How can an antibody grip a surface that mixes exposed hydrophobic side chains with small residues offering little more than backbone? The greasy groups need covering, while polar groups stripped of water need new hydrogen-bond partners. This site on an Immunity protein 35 domain-containing protein poses that problem across helices, strands and loops.

The target sequence is: MLFQDAYEAAQRYLDEHMRSTHKMEIVVASCAEYPGAWVFGYNTRRFLADGDLMATLVGNGPVVVPKDGGAIYLGSSASPIADQLA

The starting binder is an antibody Fv: VH: QVQLQQSGPRLVRPSQTLSLTCAISGDSVSSTLSAWSWIRQSPSRGLEWLGRTLYRSRWLDDYAVSVKSRITVNPDTSRNQFTLQLNSVTPEDTALYYCARMDLDPINPMLAFDYWGQGTLVTVSS VL: QSALTQPASVSGSPGQSITISCTGTSSDIGRFDLVSWYQQHPDKAPKVLLYEVSNRPSGVSSRFSGSKSGNTASLTISGLQAEDQADYHCSSSASSPWQVFGGGTKLTVL

In silico complex, binder last:
Amino acid sequence: MLFQDAYEAAQRYLDEHMRSTHKMEIVVASCAEYPGAWVFGYNTRRFLADGDLMATLVGNGPVVVPKDGGAIYLGSSASPIADQLA
Amino acid sequence: QVQLQQSGPRLVRPSQTLSLTCAISGDSVSSTLSAWSWIRQSPSRGLEWLGRTLYRSRWLDDYAVSVKSRITVNPDTSRNQFTLQLNSVTPEDTALYYCARMDLDPINPMLAFDYWGQGTLVTVSS
Amino acid sequence: QSALTQPASVSGSPGQSITISCTGTSSDIGRFDLVSWYQQHPDKAPKVLLYEVSNRPSGVSSRFSGSKSGNTASLTISGLQAEDQADYHCSSSASSPWQVFGGGTKLTVL
Repeated sequence: MLFQDAYEAAQRYLDEHMRSTHKMEIVVASCAEYPGAWVFGYNTRRFLADGDLMATLVGNGPVVVPKDGGAIYLGSSASPIADQLA
Repeated sequence: QVQLQQSGPRLVRPSQTLSLTCAISGDSVSSTLSAWSWIRQSPSRGLEWLGRTLYRSRWLDDYAVSVKSRITVNPDTSRNQFTLQLNSVTPEDTALYYCARMDLDPINPMLAFDYWGQGTLVTVSS
Repeated sequence: QSALTQPASVSGSPGQSITISCTGTSSDIGRFDLVSWYQQHPDKAPKVLLYEVSNRPSGVSSRFSGSKSGNTASLTISGLQAEDQADYHCSSSASSPWQVFGGGTKLTVL
């Protein structure tokens, strides 16, 4: 699975599960590649661009895109994602 | 490891400017994953957040209402440090001053002060 | 900004559990899960114990737990040990950009 495919899948996941219920603009903030998955961090544009701490999402686990075509899911925010993917 | 090392004078006269420095190792003052704050502690007031700076394509500053007219927090990327400047001090500014980092990682922002300097006791007296 | 209210002191015996309360308003505690707790030993800087009400940073013992009910956050220390004797501070980030602290609680281990 190429990065572009994973990125587009993560964006569709955000459209369906996060953006549809939030009033503030949510953007991808980071990407990390793991042996079995791509992992995307996200938050509001206001938090990321303007430093507006009140605009931040909290408890927002990252979007995990499995390379084998498995279902996209949110990682837990309670531990480092690397530990969850081992 | 992130470490914050404080320096600055321990005695300041009333009406003068208090200046403290916080040197950073293990992180960058311009990291978009961090905000850099000054917090003071006194027996009568407990912990009191004073202000912060953080980088988002430009430097963004926020200050507590109680000191907003007198405070500046300045980043210095060339020395990887940030400073507190508090003007027109009075004996009520006598306190133990800390610098601290707030974690702003977008994946799981802690929004808490996870690294602190060692503290600098500043006495304001004539 | 609103001050957060903590008891001035609490005490407990080794092995017991104790709870420290932190009461604020709906705007700084009740409506948001942005409460943190710090432990401070004498002559030391505060050290974060909990964030987002109940999350423990790496390296913090599971003996420290947190909860929230209404406008009151609570820190619970189970299996109390002599080393737990310290000051404990709560804080809220919900009034960003301002950080609001409680008055602190001195824990004595009997």

All structures and effects here come from computer predictions of the interface, and nothing was measured in a laboratory. Numbering runs sequentially along each chain, and each mutant is compared with the parent sequence, the best design up to that point.

At the outset, the heavy-chain CDR-H3 loop reaches the target's strands at Ala29 and Gly41, and CDR-H2 meets its helical residues Leu48 to Asp50. The light chain covers target Leu53, Met54 and Val58.

What happens with light-chain Gln99→Lys, at a CDR-L3 position that has no stable contact with the target?

Predicted binding is improved, and the mutation is kept. The lysine makes no stable contact either, although light-chain Ala94 now meets target Met54 and light-chain Ser96 leaves target Leu53. The benefit may come indirectly, through an adjustment of the loop.

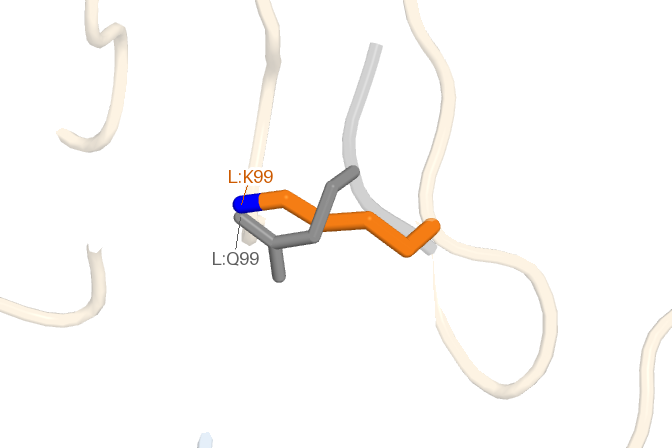
Light-chain Gln99→Lys, with the old side chain gray and the new one orange; target residues, blue in close-ups, are too distant to appear. Dashes in these pictures mark polar contacts in a single prediction; a bond that most other predictions lack is treated as absent in the text.

Heavy-chain Met102 grazes target Leu53, while heavy-chain Leu104 rests against target Phe47 and Leu53. How does Met102→Leu/Leu104→Phe fare?

It scores far below the parent sequence and is discarded. No reliable pose emerges, so there are no new contacts to read. Both replacements are hydrophobic, which suggests a problem of shape, but neither can be blamed alone.

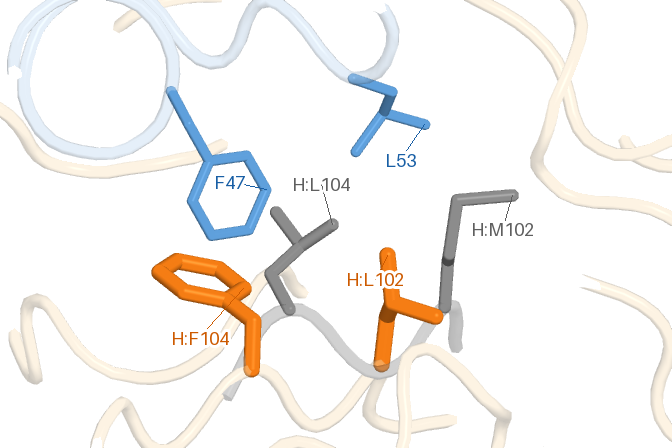
Heavy-chain Met102→Leu/Leu104→Phe beside target Phe47 and Leu53.

What if heavy-chain Leu104→Gly/light-chain Ala94→Asp replaces that same leucine and the alanine lying against target Met54?

The pair is predicted to destabilize the complex severely and is dropped. The binder cannot be placed with confidence. Glycine removes hydrophobic cover and loosens the loop, while aspartate puts charge near a methionine, and either could be costly.

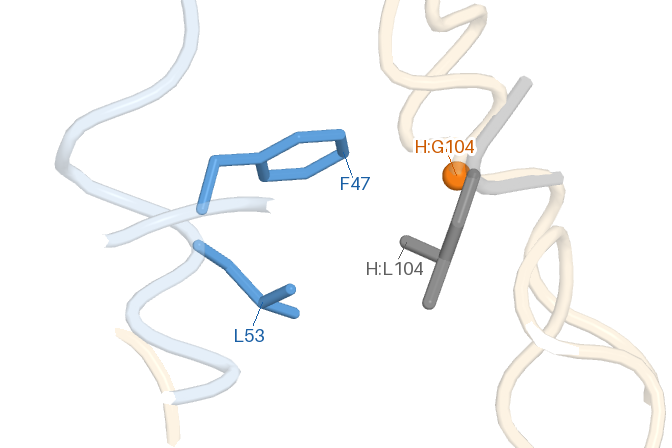
Heavy-chain Leu104→Gly, overlaid on the parent pose, with target Phe47 and Leu53.

Heavy-chain Leu54 brushes target Gly51, and heavy-chain Ile107 sits against target Gly41 and Pro62. What does Leu54→Phe/Ile107→Gln do?

Predicted binding is greatly reduced, and the parent sequence stays. With no dependable pose, the cause is uncertain: a polar amide may suit the isoleucine's niche poorly, or the phenylalanine may crowd its surroundings.

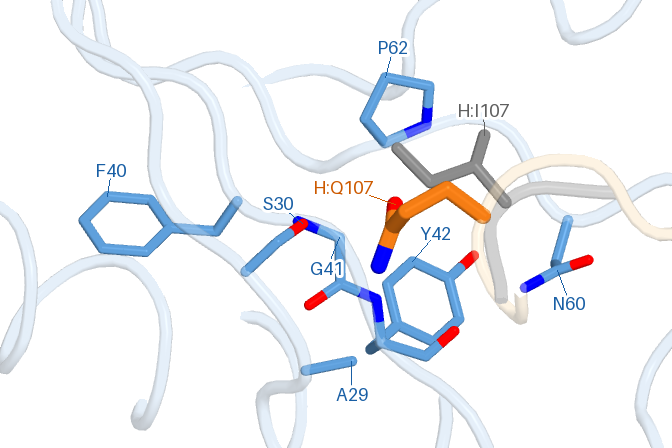
Heavy-chain Ile107→Gln, overlaid on the parent pose, near target Ala29, Gly41 and Pro62.

Heavy-chain Leu111 lightly contacts target Phe47, Leu53 and Thr56, and light-chain Ser96 just reaches target Met54. How does Leu111→Arg/Ser96→Ala compare?

This mutant scores far lower and is set aside. Its pose is also unresolved. A long, charged arginine beside a hydrophobic patch is the likelier cause, though it is not tested alone.

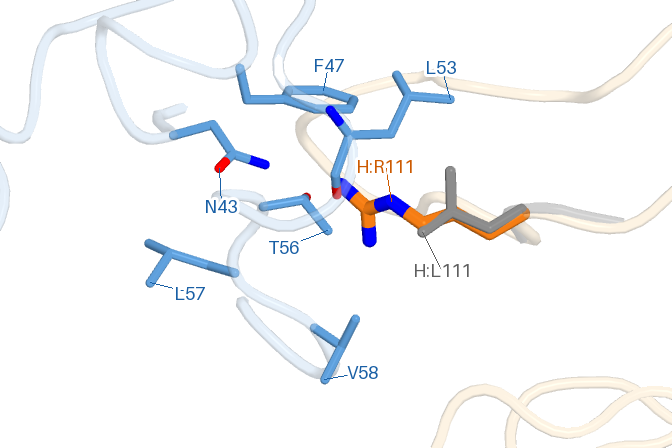
Heavy-chain Leu111→Arg, overlaid on the parent pose, near target Phe47, Leu53 and Thr56.

What follows from light-chain Ser93→Ala/Ala94→Ser, where the serine skims target Met54 and the alanine packs against it?

The swap is predicted to stabilize the complex and joins the parent sequence. Packing against the methionine moves with the alanine to position 93, where a nonpolar group may be better placed. Meanwhile, heavy-chain Arg56 loses a hydrogen bond to the target's Phe47 backbone and heavy-chain Pro109 leaves target Thr56, so contacts explain the gain only partly.

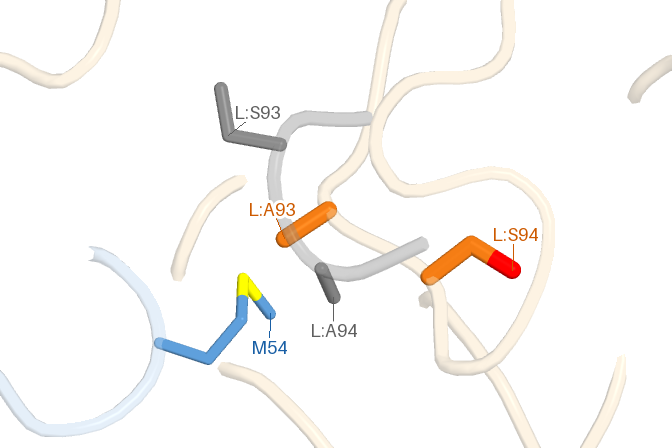
Light-chain Ser93→Ala/Ala94→Ser beside target Met54.

Heavy-chain Arg52 contacts target Leu53, and heavy-chain Leu104 still covers target Phe47 and Leu53. What is the effect of Arg52→Lys/Leu104→Phe?

Predicted binding is reduced, so neither mutation is kept. The phenylalanine retains the leucine's partners and adds target Gly51, but the lysine has no lasting contact, and the heavy-chain Pro106 backbone loses its hydrogen bond to target Asn60. These losses may outweigh the added packing.

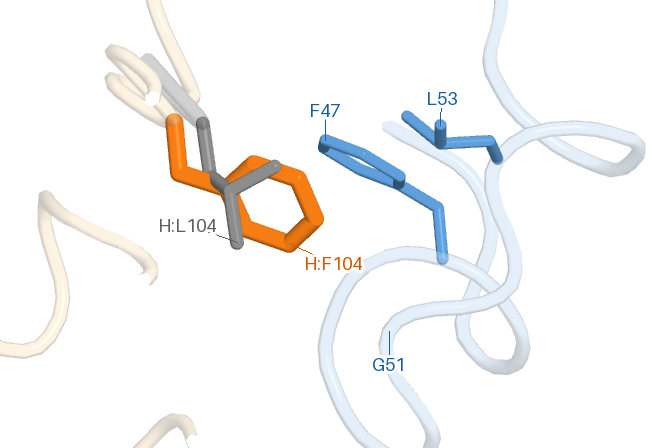
Heavy-chain Leu104→Phe with target Phe47, Gly51 and Leu53.

Heavy-chain Asn108 lies against target Ser77, while light-chain Pro97 has no regular target partner. How does Asn108→Asp/Pro97→Asp fare?

It scores above the parent sequence and replaces it. The pose shifts, and heavy-chain Asp108 meets target Pro80 and Ile81, hydrogen bonding to the Ile81 backbone. Heavy-chain Ile107 gains target Cys31, while heavy-chain Leu104 leaves target Phe47 and Leu53. Target Ile81 lies where a loop enters a helix, and exposed backbone NH groups at such places often suit a carboxylate. That may explain the gain, although light-chain Asp97 could contribute without direct contact.

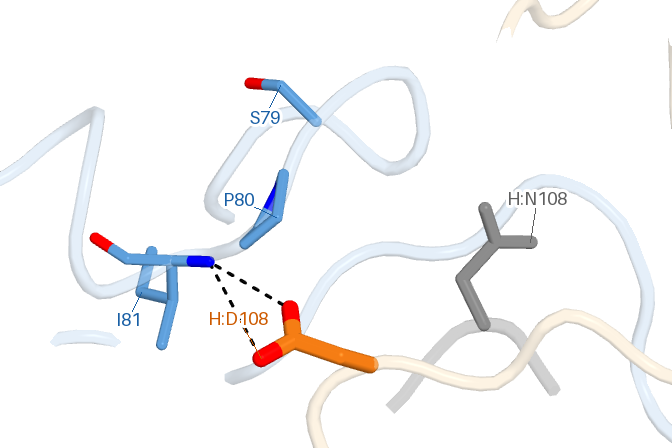
Heavy-chain Asn108→Asp, with the old binder overlaid on the new pose, beside target Ser79, Pro80 and Ile81.

What about heavy-chain Asp103→Asn, at a CDR-H3 residue with no persistent target contact?

Predicted binding is improved, and the asparagine is carried forward. The contacts are unchanged and offer no explanation. Removing a negative charge might alter the loop's electrostatics or preferred shape.

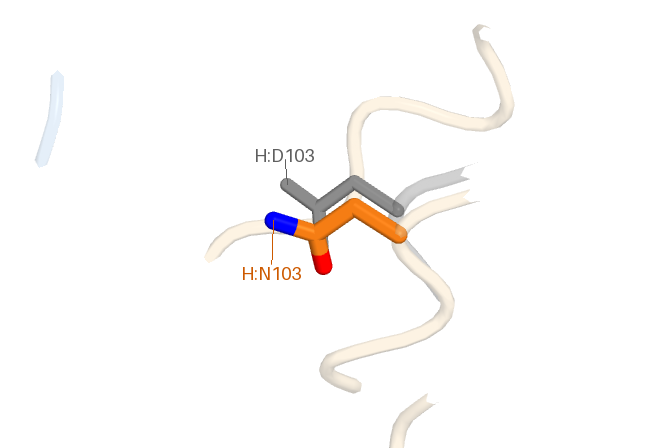
Heavy-chain Asp103→Asn, with no target residue near enough to draw.

Heavy-chain Arg56 hydrogen bonds to the target's Leu48 backbone and leans on Leu48 and Ala49, while light-chain Ser95 grazes target Met54. What does Arg56→Tyr/Ser95→Gly do?

The pair is predicted to destabilize the complex and is not adopted. Tyrosine preserves the packing but not the hydrogen bond, and glycine still grazes the methionine. The missing bond or a looser CDR-L3 could be responsible, despite contacts gained in CDR-H3.

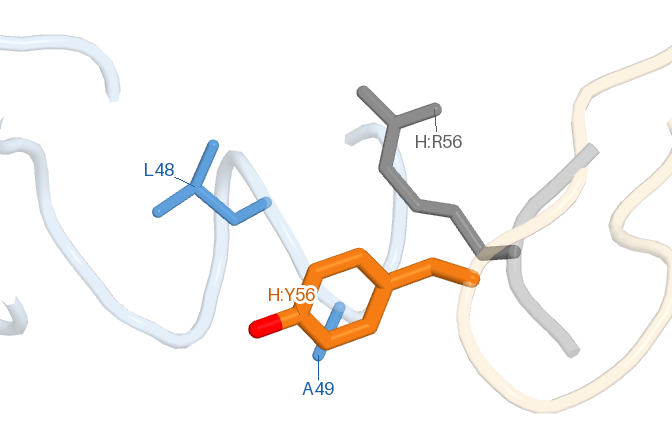
Heavy-chain Arg56→Tyr beside target Leu48 and Ala49.

How does heavy-chain Arg56→Ser/Asp108→Met compare, replacing the residues bonded to the target backbone at Leu48 and Ile81?

It scores far below the parent sequence, which stands. Serine keeps the first bond but loses the arginine's packing, and methionine lies on target Ser79 and Pro80 without the second bond. Heavy-chain Ile107 also leaves target Val39 and Ile81. Weakening two separate anchors could account for the size of the drop.

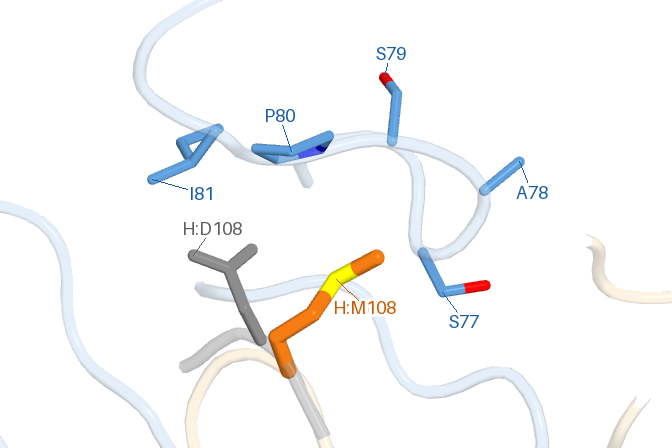
Heavy-chain Asp108→Met alongside target Ser77 through Ile81.

Light-chain Asn55 hydrogen bonds to the target backbone at Ser77, and light-chain Trp98 does so at Gly51 while covering target Leu53. What comes of Asn55→Val/Trp98→Met?

Predicted binding is reduced, and the mutant is dropped. Valine rests on target Ala78 and Ser79, and methionine only brushes target Leu53 and Met54. Both hydrogen bonds disappear, as does that of heavy-chain Asp108, and the new nonpolar contacts apparently fail to compensate.

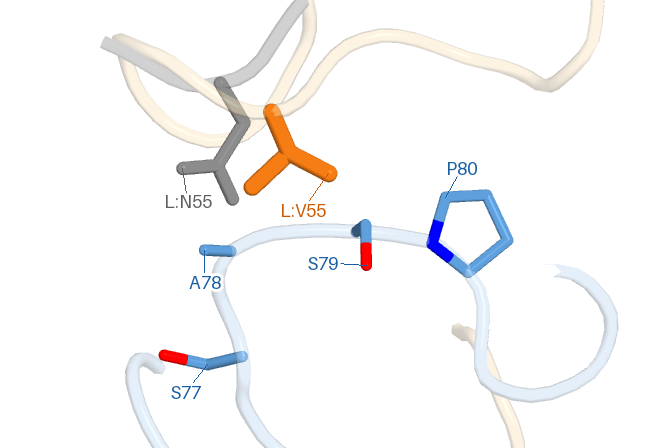
Light-chain Asn55→Val alongside target Ser77 through Pro80.

What does heavy-chain Asp108→Phe do on its own, given the aspartate's contact with target Pro80 and its bond to Ile81?

It is predicted to destabilize the complex greatly and is rejected. The ring touches more of the target, spanning Pro62, Ser77, Ser79, Pro80 and Ile81, but the hydrogen bond is gone and the pose shifts. This single mutation suggests that a compact hydrogen-bond acceptor matters more here than broad contact.

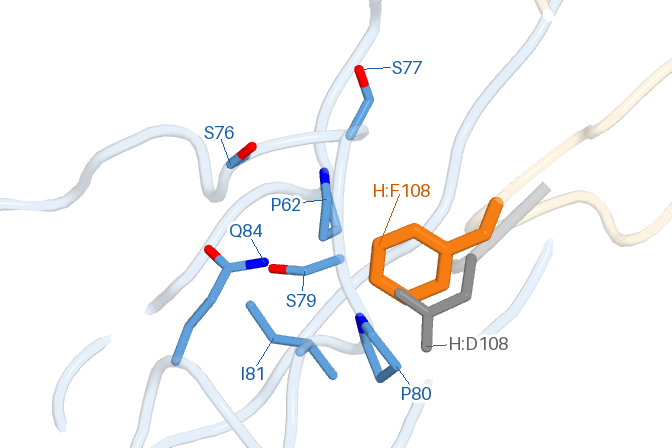
Heavy-chain Asp108→Phe near target Pro62, Ser77, Pro80 and Ile81.

And heavy-chain Asp108→Glu/light-chain Arg31→Glu, which lengthens that acidic side chain and replaces an arginine resting on target Met54?

The mutant scores far below the parent sequence and is not retained. Heavy-chain Glu108 reproduces the aspartate's contacts, including the bond, but light-chain Glu31 loses the methionine and light-chain Leu34 leaves target Val58. This points toward the light-chain charge reversal, without excluding a cost from the longer acid.

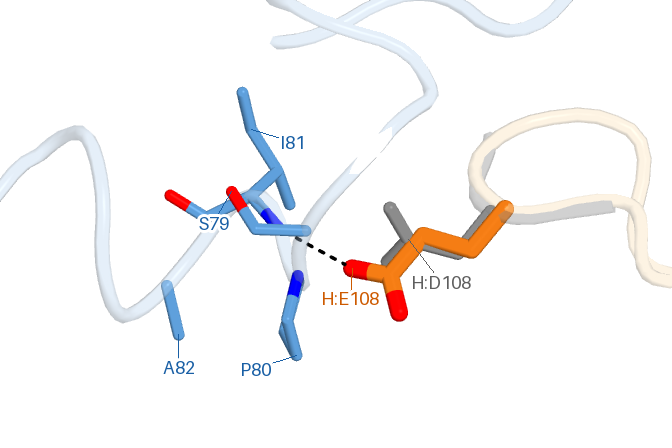
Heavy-chain Asp108→Glu alongside target Ser79 through Ala82.

Light-chain Ser94 now has no consistent target contact, whereas light-chain Lys99 has come to lie on target Leu53. What is the effect of Ser94→Ala/Lys99→Trp?

Predicted binding is essentially unchanged, so the parent sequence remains. Tryptophan also covers the leucine, alanine just reaches target Met54, and light-chain Trp98 loses its bond to target Gly51. Small gains and losses may cancel.

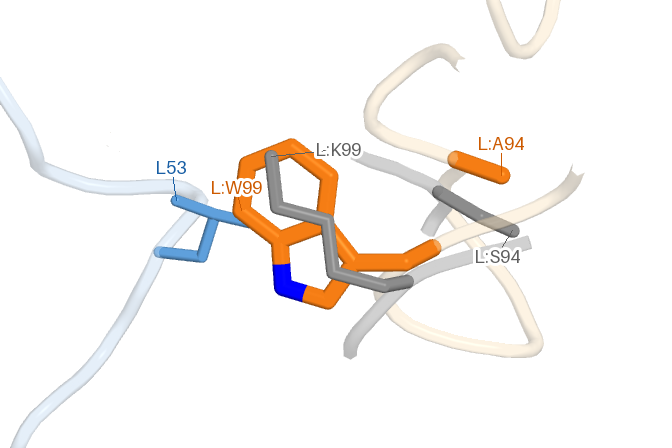
Light-chain Ser94→Ala/Lys99→Trp with target Leu53.

Heavy-chain Asp105 skims target Ser30, and light-chain Arg31 lies against target Met54. How does Asp105→Gly/Arg31→Gln fare?

Predicted binding is sharply reduced, and both mutations are discarded. In a shifted pose, glycine grazes target Phe47, glutamine has no stable partner, and heavy-chain Pro106 and Ile107 lose target Gly41 and Ser30, respectively. Losing the arginine again accompanies a large drop, but a more flexible CDR-H3 is also a plausible cause.

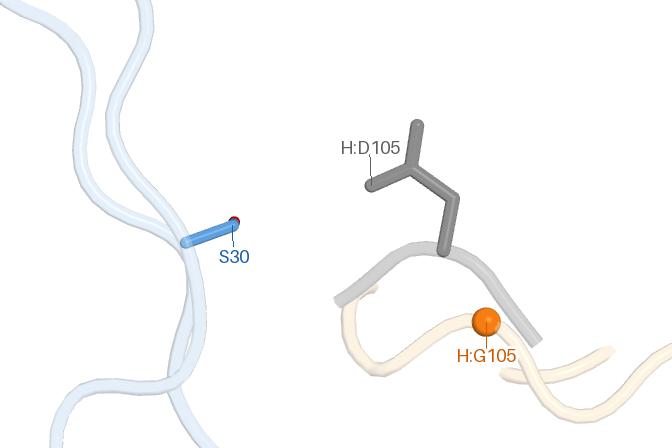
Heavy-chain Asp105→Gly beside target Ser30.

What happens with heavy-chain Leu33→Asn/Pro106→Thr, where the leucine has no firm target contact and the proline sits on target Ala29 and Gly41?

This mutant scores above the parent sequence and takes its place. Threonine keeps both contacts and adds a hydrogen bond to target Ser30, though heavy-chain Ile107 loses target Gly41. Having both a methyl and a hydroxyl probably suits these small strand residues. The asparagine makes no stable contact but may help indirectly.

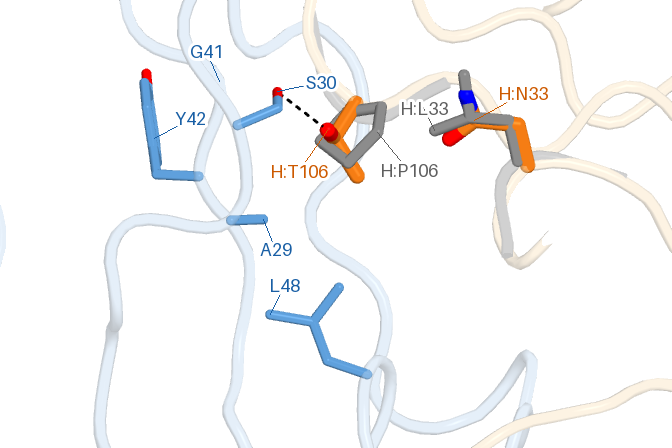
Heavy-chain Leu33→Asn/Pro106→Thr with target Ala29, Ser30 and Gly41.

With heavy-chain Asp108 bonded to target Ile81 and light-chain Lys99 against target Leu53, what does Asp108→Tyr/Lys99→Ile do?

The combination is predicted to destabilize the complex and is left out. Isoleucine maintains the leucine contact, while tyrosine lies over target Ser77, Ser79 and Pro80 without the backbone bond. That loss is the likely cost, even though light-chain Tyr51 gains a bond to the target's Ser77 backbone.

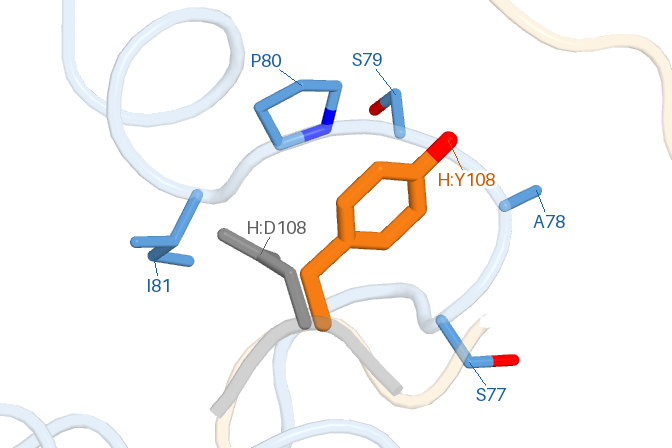
Heavy-chain Asp108→Tyr alongside target Ser77 through Ile81.

The best design overall is: VH: QVQLQQSGPRLVRPSQTLSLTCAISGDSVSSTNSAWSWIRQSPSRGLEWLGRTLYRSRWLDDYAVSVKSRITVNPDTSRNQFTLQLNSVTPEDTALYYCARMNLDTIDPMLAFDYWGQGTLVTVSS VL: QSALTQPASVSGSPGQSITISCTGTSSDIGRFDLVSWYQQHPDKAPKVLLYEVSNRPSGVSSRFSGSKSGNTASLTISGLQAEDQADYHCSSASSSDWKVFGGGTKLTVL

It carries heavy-chain Leu33→Asn/Asp103→Asn/Pro106→Thr/Asn108→Asp and light-chain Ser93→Ala/Ala94→Ser/Pro97→Asp/Gln99→Lys. It scores far above the starting design, and its interface is predicted with confidence.

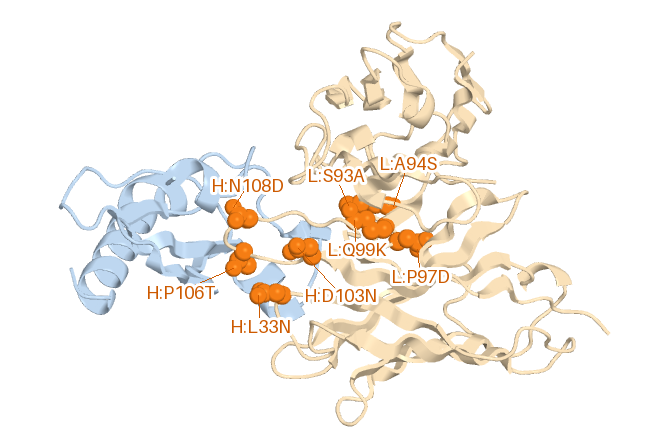
The final complex, with the target pale blue, the binder pale orange and side chains that differ from the start as orange spheres.

Against this target, the predictions favor a CDR-H3 that combines close packing with well-placed hydrogen bonds. Heavy-chain Thr106 supplies a small hydroxyl-bearing side chain for target Ser30. Heavy-chain Ile107 supplies a branched hydrophobe for target Ser30 to Ala32, Val39, Pro62 and Ile81, and heavy-chain Asp108 a short acceptor for the Ile81 backbone.

Around that core, they favor nonpolar cover for target Leu53 from heavy-chain Leu111 and light-chain Ala93, Trp98 and probably the carbon chain of Lys99. Light-chain Phe32 and Leu34 do the same for target Met54 and Val58. Hydrogen-bonding side chains at heavy-chain Arg56 and light-chain Glu52, Asn55 and Trp98 meet the target backbone at Leu48, Gly59, Ser77 and Gly51, respectively.

The predictions most clearly disfavor a bulky hydrophobe at heavy-chain 108. Paired mutations also argue, less directly, against polar or charged replacements at heavy-chain 107 and 111, glycine at heavy-chain 104 or 105, phenylalanine at heavy-chain 104, and loss of heavy-chain Arg56 or light-chain Arg31. They favor keeping the anchoring bonds to the target backbone over trading them for a wider nonpolar footprint.